# Mutating a nanobody against a WD40 domain protein

A methionine, with its flexible, greasy side chain, lies in a loop of the target, the anaphase-promoting complex subunit 4 WD40 domain-containing protein of *Emiliania huxleyi*. The starting nanobody covers this residue and the neighboring loops. None of these nanobodies has been made or assayed, and all structures and binding effects are computed.

Target: MSRTCLGGCQCVAYSPDGALLFASGGGNGRVQVWDVRRRVCIHTWHDASGVRTTRIALSPDGRYVATGSDAGVVALYETAAVVAGGEPKALKEFMNVRTAITALAFNHSSELLAFASKYAKASMRVAHLATRRVYPNWPTSKTPLKYVQSFAFSPGSGYLSFGNDKGAALLYRLNHFEAA

Starting nanobody: QVQLQESGGGLVQPGGSLRLSCAASGLISSIRVVGWFRQAPGKEREFVAMILWSGAYTDYADSVKGRFTISRDNGKNTVYLQMDSLKPEDTAVYYCAAVYGVRDGPDGNTVKKSWGQGTQVTVSS

Predicted starting complex, target first:
């Protein structure tokens, strides 16, 4: 379909069952929902979190859609509300990052949402979905984030790995992935 | 709330220039980003340019790169769109939008977007 980018490129994400495709870049601030089998756009909505949506992620359990914007805002939605049509309201907007979101992902258990901007030093944050709060104790001053380029959660073990602009690949244990 | 007021539209010949202004008032310290959009008759509103409120980053639609420049006046809370080498295809109503945060109670903030009323740009030979 397309690639994720800043500056007018489309970003895309499939629902966990592959039945739906979420895409941005075709309208200013609008995210499209496509029925993959039927190859039709069944719904669009305004992602009010920025001028343009720069990243989209869906939780593996199918409950949540998250968007990241050029304003650095991460908006969390219920997937069902988005698919039902109309203009859904975000469950939460995370405003910790102030530059375009360039990485956004849920962990495999759908308990955590991580987001970052490569345009700002140490901009990576992790939110706990059940409480809808960013963990205040991470990153610490000892966490060598620099400019985070990419990250990934490990399956089932509670690790978060990331690569920074200095070429380091780091593995970090997330002690706070329990239900709080 | 943030209020926006556009100005600077008008009639211009192909190859000419216009400078649009978007003056922001209200909760200006909460603004994160300002964008310019345009809508031609019978078409959907489309992105033109954006600037972070800090001024640190700008971006443009491919159709206007190299011809349009977005900038911010630090002293007046005004964002400008300098439009050079105008073409008939640039004819549209131009809108500015600001994305900002507001406190929505003791528990958090919400993100809001405000639009200006629009200003007509007509490029005609």

Numbering is sequential along each chain, not by an antibody scheme. Each round mutates the baseline, the best design so far, and is compared with it.

## Round 1: R32E

The binder's Arg32, in CDR1, hydrogen-bonds to the backbone of target Ala71, Met95 and Val97. It also packs against Ala71, Val73, Met95 and the like-charged Arg98. R32E comes out behind in the prediction.

Glu32 forms a salt bridge with Arg98 and still touches Met95, while binder Lys113 picks up target His46. Glutamate cannot donate hydrogen bonds to backbone carbonyls, however, and their loss probably outweighs the better charge pairing.

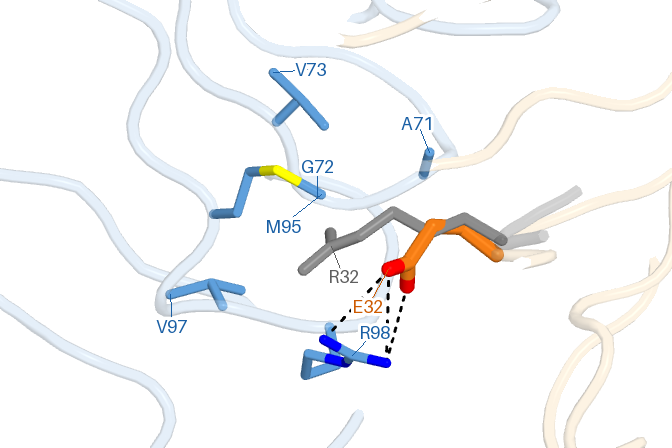
R32E beside target Ala71, Met95, Val97 and Arg98, with the old side chain gray, the new one orange and target residues blue. Throughout, dashed lines are the polar contacts of just the one model drawn; the text follows the consensus of the predictions, so the two can differ.

## Round 2: V33L and D59H

In the binder, CDR1's Val33 rests on target Val51 and Ala71, and CDR2's Asp59 packs and forms a salt bridge with target Arg52. The double mutant is far less likely to bind, by the model.

Leu33 adds contact with target Asp70, and His59 touches Arg52 without the salt bridge. Either the lost charge pair or crowding by leucine could be responsible.

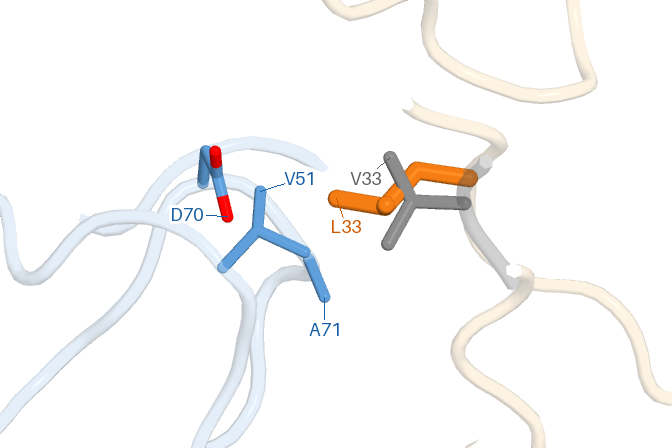
V33L with target Val51, Asp70 and Ala71.

## Round 3: V99Y

The binder's Val99, in CDR3, sits against target Gly50 and Ala71. Tyrosine here is predicted to destabilize the complex.

Tyr99 touches Gly50 and Val51 instead. Binder Val111 leaves target Ser49, and binder Lys113 loses its hydrogen bond to the Gly50 backbone, suggesting that the ring displaces its neighbors.

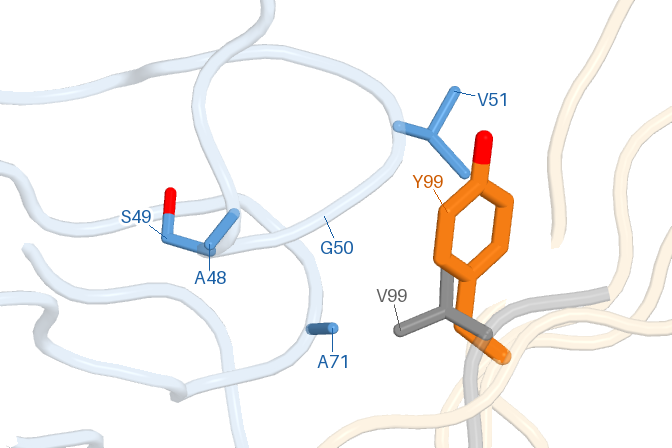
V99Y with target Gly50, Val51 and Ala71.

## Round 4: R32G and D59Y

These mutations remove the binder's Arg32, with its bonds to the target backbone, and Asp59, the partner of target Arg52. The design falls far behind in the prediction.

The nanobody adopts a different pose, with Gly32 grazing target Arg38 and Ile42, and Tyr59 on target Ala80. Losing both polar anchors may leave too little to hold the original orientation.

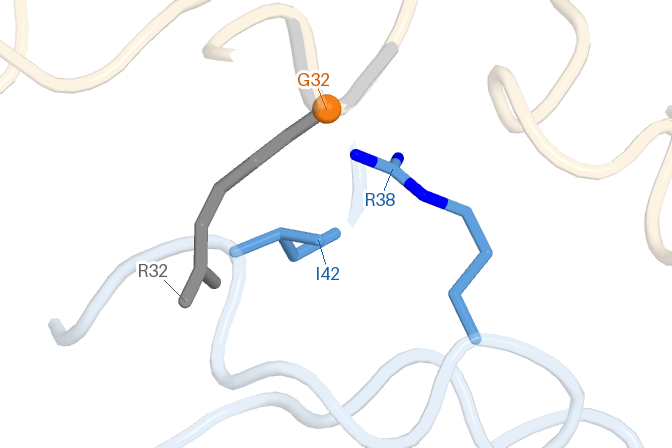
R32G near target Arg38 and Ile42, with the old binder laid onto the new pose.

## Round 5: N109H

The binder's Asn109, in CDR3, leans on target Met95. Histidine leaves predicted binding about the same, so the baseline stands.

His109 makes the same contact, and its ring apparently adds little.

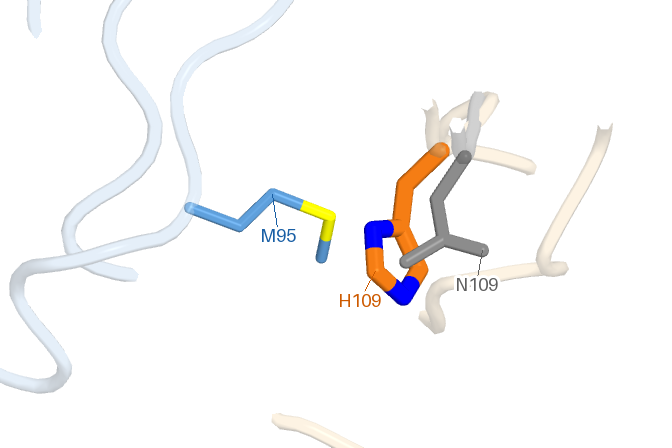
N109H beside target Met95.

## Round 6: R32L and G101A

Leucine replaces the binder's Arg32, which bonds to the backbone around target Met95, and alanine replaces CDR3's Gly101, which only brushes that methionine. The pair is expected neither to help nor to hurt, and is not kept.

Leu32 makes only glancing contact with target Ala71, Val73 and Arg98, while Ala101 packs against Met95. The new methyl group may offset the lost hydrogen bonds, but neither mutation is tried alone.

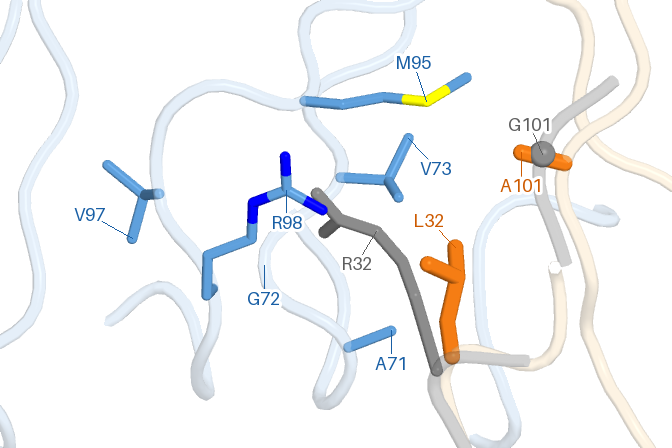
R32L and G101A with target Ala71, Val73, Met95 and Arg98.

## Round 7: R32V

Valine alone now replaces the binder's Arg32, which spans target Ala71 to Arg98. The model predicts a large destabilization.

Val32 touches only Ala71. A short, branched side chain presumably supplies neither arginine's reach nor its hydrogen bonds.

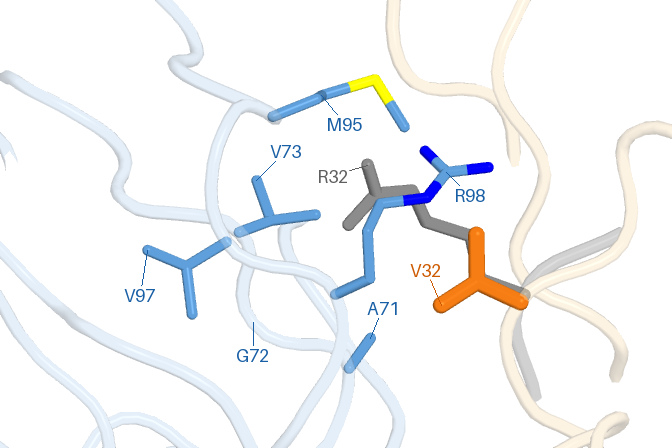
R32V with target Ala71, Met95, Val97 and Arg98.

## Round 8: D59E

D59E lengthens the binder's acidic partner for target Arg52 by one methylene. It is expected to hurt binding.

Glu59 keeps the salt bridge but no longer packs against the arginine. Charge alone seems insufficient, and the shorter aspartate may fit the spacing better.

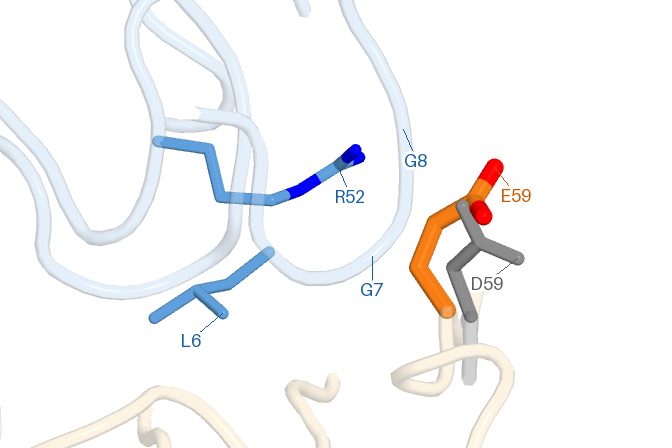
D59E with target Arg52.

## Round 9: R32E and V111Q

The charge reversal at binder Arg32 returns, alongside glutamine for CDR3's Val111, which nestles among target Ser49, Val73, Glu93 and Met95. Together they make binding much less likely, by the model.

No reliable pose emerges. Since R32E alone costs less, a polar amide in this partly greasy patch probably adds to the damage.

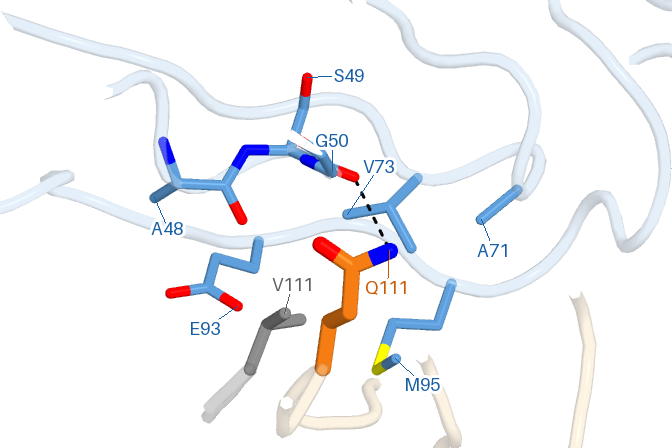
V111Q with target Ser49, Val73, Glu93 and Met95.

## Round 10: Y57N

The binder's Tyr57, in CDR2, has no lasting contact with the target. With asparagine, the prediction is essentially level and the baseline stays.

Asn57 does not engage the target either. Binder Lys113 gains packing and a hydrogen bond with target His46, without evident benefit.

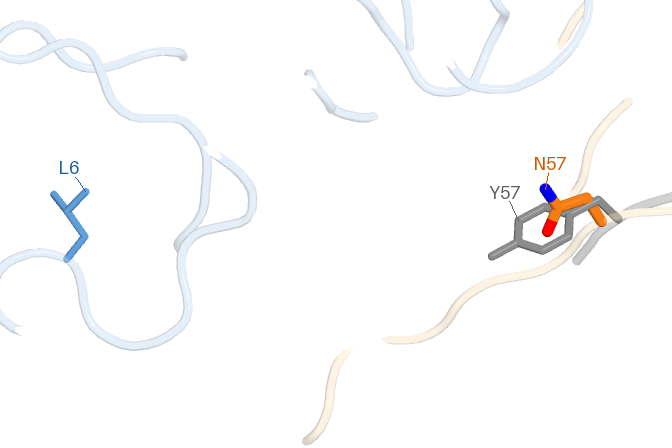
Y57N near target Leu6.

## Round 11: V33Y and D59Y

Tyrosines replace the binder's Val33, on target Val51 and Ala71, and Asp59, paired with target Arg52. This combination is predicted to destabilize the complex severely.

The model cannot place the nanobody with confidence. Added bulk and loss of the acid are both plausible causes.

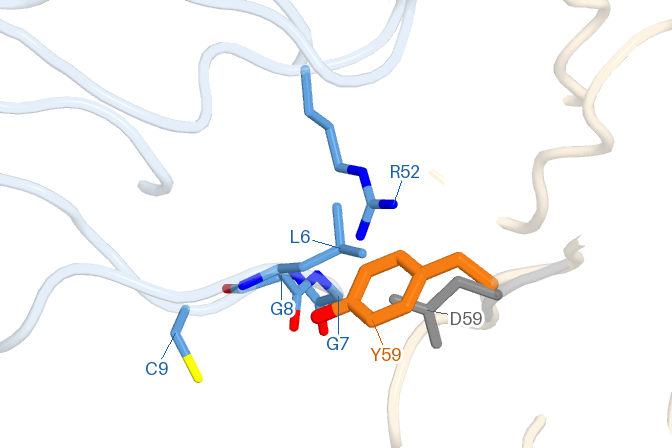
D59Y near target Arg52, with the variant laid onto the earlier design's pose.

## Round 12: M50R and V111N

The binder's Met50, in CDR2, touches target Asp70, and its Val111 lies against target Val73 and Met95. Changing them to arginine and asparagine is expected to hurt greatly.

The pose is too uncertain to show whether Arg50 pairs with Asp70. Either mutation could be responsible, as each puts a polar group in place of hydrophobic packing.

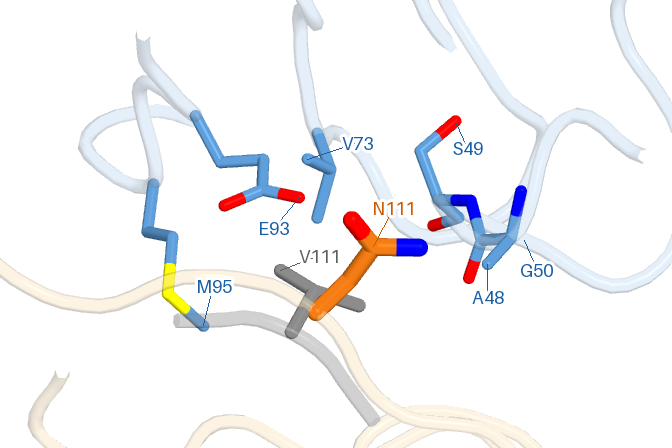
V111N near target Val73, Glu93 and Met95, with the variant laid onto the earlier design's pose.

## Round 13: N109K

Lysine replaces the binder's Asn109, which rests on target Met95. N109K comes out ahead in the prediction and enters the baseline.

Lys109 still packs on Met95, and the adjacent Thr110 gains a hydrogen bond to target Glu93. Lysine may settle the loop in a way that histidine does not, with the benefit coming through its neighbor.

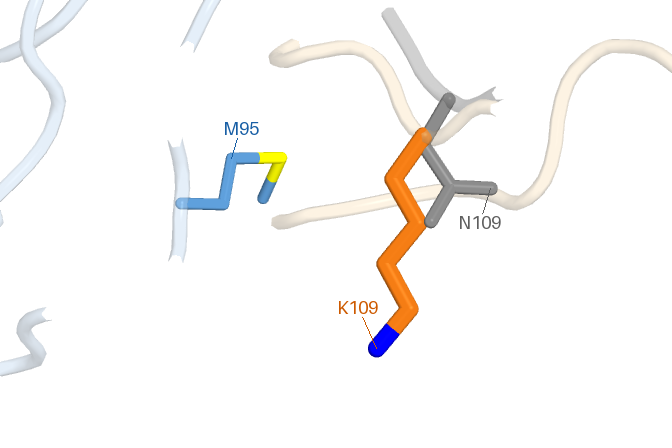
N109K beside target Met95.

## Round 14: V111I

The binder's Val111 packs against target Ser49, Val73, Glu93 and Met95, and its backbone now hydrogen-bonds to Glu93. Isoleucine makes the design less likely to bind, by the model.

Ile111 preserves all these contacts, so they do not explain the result. The space may simply be too snug for another carbon.

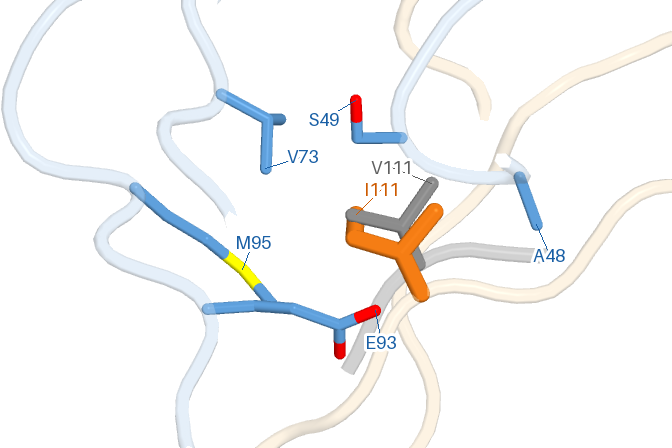
V111I with target Ser49, Val73, Glu93 and Met95.

## Round 15: S30G

The binder's Ser30, in CDR1, makes no consistent target contact. Glycine brings no appreciable change in predicted binding and is not retained.

Gly30 also stays clear of the target. Binder Leu52 loses its contact with target Thr99, apparently at little cost.

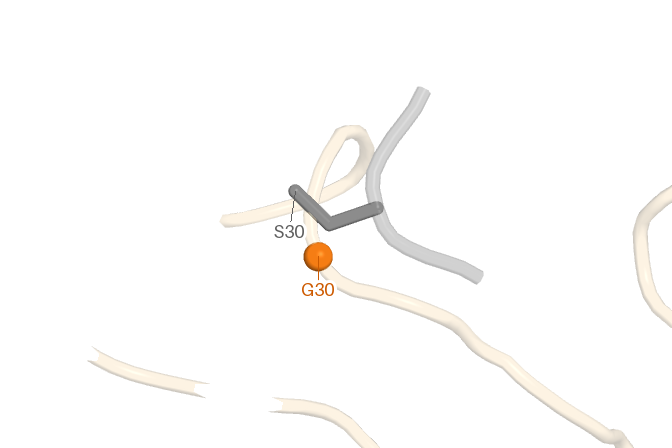
S30G, with no target residue close enough to be drawn.

## Round 16: V33N and L52P

Asparagine replaces the binder's Val33, on target Val51 and Ala71, and proline replaces CDR2's Leu52, near target Thr99. The pair is predicted to stabilize the complex, and both join N109K in the baseline.

Asn33 hydrogen-bonds to the side chain and backbone of target Asp70 while still touching Ala71. Pro52 has no persistent contact, but binder Tyr57 now packs on Thr99 and bonds to the backbone of target Ala100. Binder Lys113 switches its backbone bond from target Gly50 to Asp47, and binder Phe47 and Val111 let go of target Val51 and Ser49, respectively.

The amide plausibly suits Asp70, and proline may reshape CDR2, but their contributions cannot be separated.

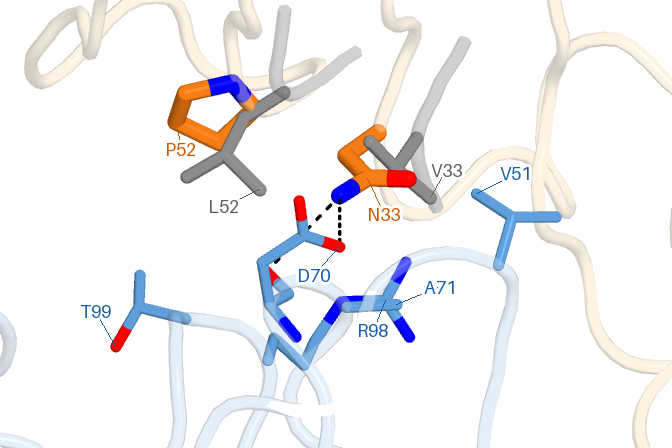
V33N and L52P with target Val51, Asp70, Ala71 and Thr99.

## Round 17: Y57W and V111Y

The binder's Tyr57 now touches target Thr99 and Tyr119 and bonds to Ala100, while its Val111 contacts target Val73, Glu93 and Met95. Enlarging both leaves the design behind in the prediction.

Trp57 packs on Ala100 and Tyr119 but loses the hydrogen bond. Tyr111 extends to target Ala48 and Ser49 but loses the backbone bond to Glu93, and binder Lys113 releases target Asp47. Extra packing seems a poor trade for these bonds, whichever mutation matters more.

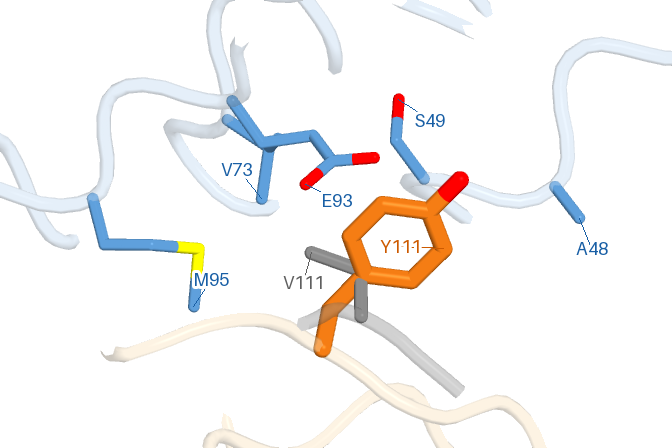
V111Y with target Ala48, Ser49, Val73, Glu93 and Met95.

## Round 18: V111R

V111R puts a positive charge where the binder's valine meets target Val73, Glu93 and Met95. It is expected to hurt, and the baseline is unchanged.

Arg111 bonds to the backbone of target Ala48 and forms no salt bridge with Glu93. Its own backbone and binder Thr110 both lose their bonds to Glu93, and binder Lys113 loses target Asp47. The long side chain probably pushes CDR3 out of position.

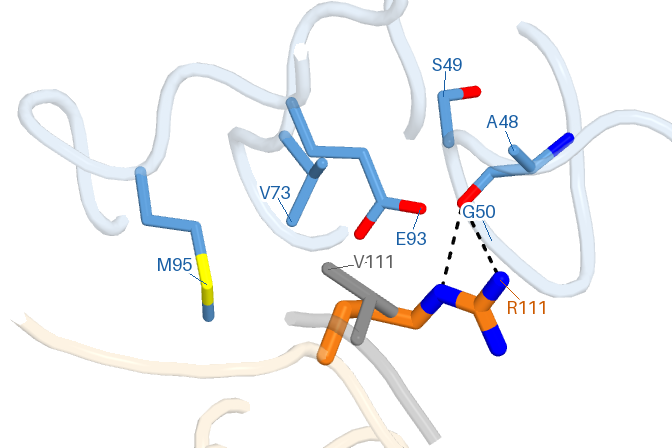
V111R with target Ala48, Val73, Glu93 and Met95.

## What the predictions favor

The best design carries V33N, L52P and N109K. It comes out far ahead of the start in the prediction, and its interface is modelled with confidence.

Final nanobody: QVQLQESGGGLVQPGGSLRLSCAASGLISSIRNVGWFRQAPGKEREFVAMIPWSGAYTDYADSVKGRFTISRDNGKNTVYLQMDSLKPEDTAVYYCAAVYGVRDGPDGKTVKKSWGQGTQVTVSS

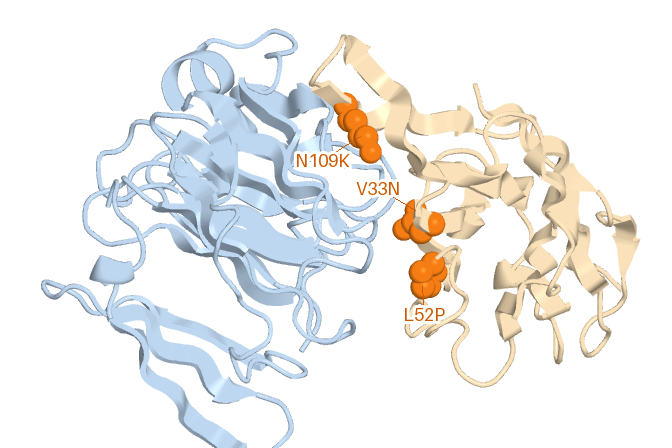
The final complex, with the target pale blue, the binder pale orange and side chains that differ from the start as orange spheres.

The predictions favor hydrogen bonds to the target's loop backbones. Binder Arg32 serves Ala71, Met95 and Val97 despite the nearby Arg98, Tyr57 serves Ala100, and Lys113 serves Asp47. Of the replacements for Arg32, only leucine accompanied by Ala101 holds level.

The target's charged residues call for well-placed partners. Arg52 prefers aspartate at binder position 59, and Asp70 accepts asparagine at 33, favored together with proline at 52. Glu93 bonds to binder Thr110 and the Val111 backbone once lysine occupies 109.

Between these polar contacts, the model prefers compact valines at binder positions 99 and 111, the first against target Gly50, Val51 and Ala71, the second against Val73 and Met95. It argues against larger or polar residues at 111, tyrosine at 99, and glutamate or valine at 32. Designs that add bulk at 33 while removing the acid at 59 are also predicted to fare badly.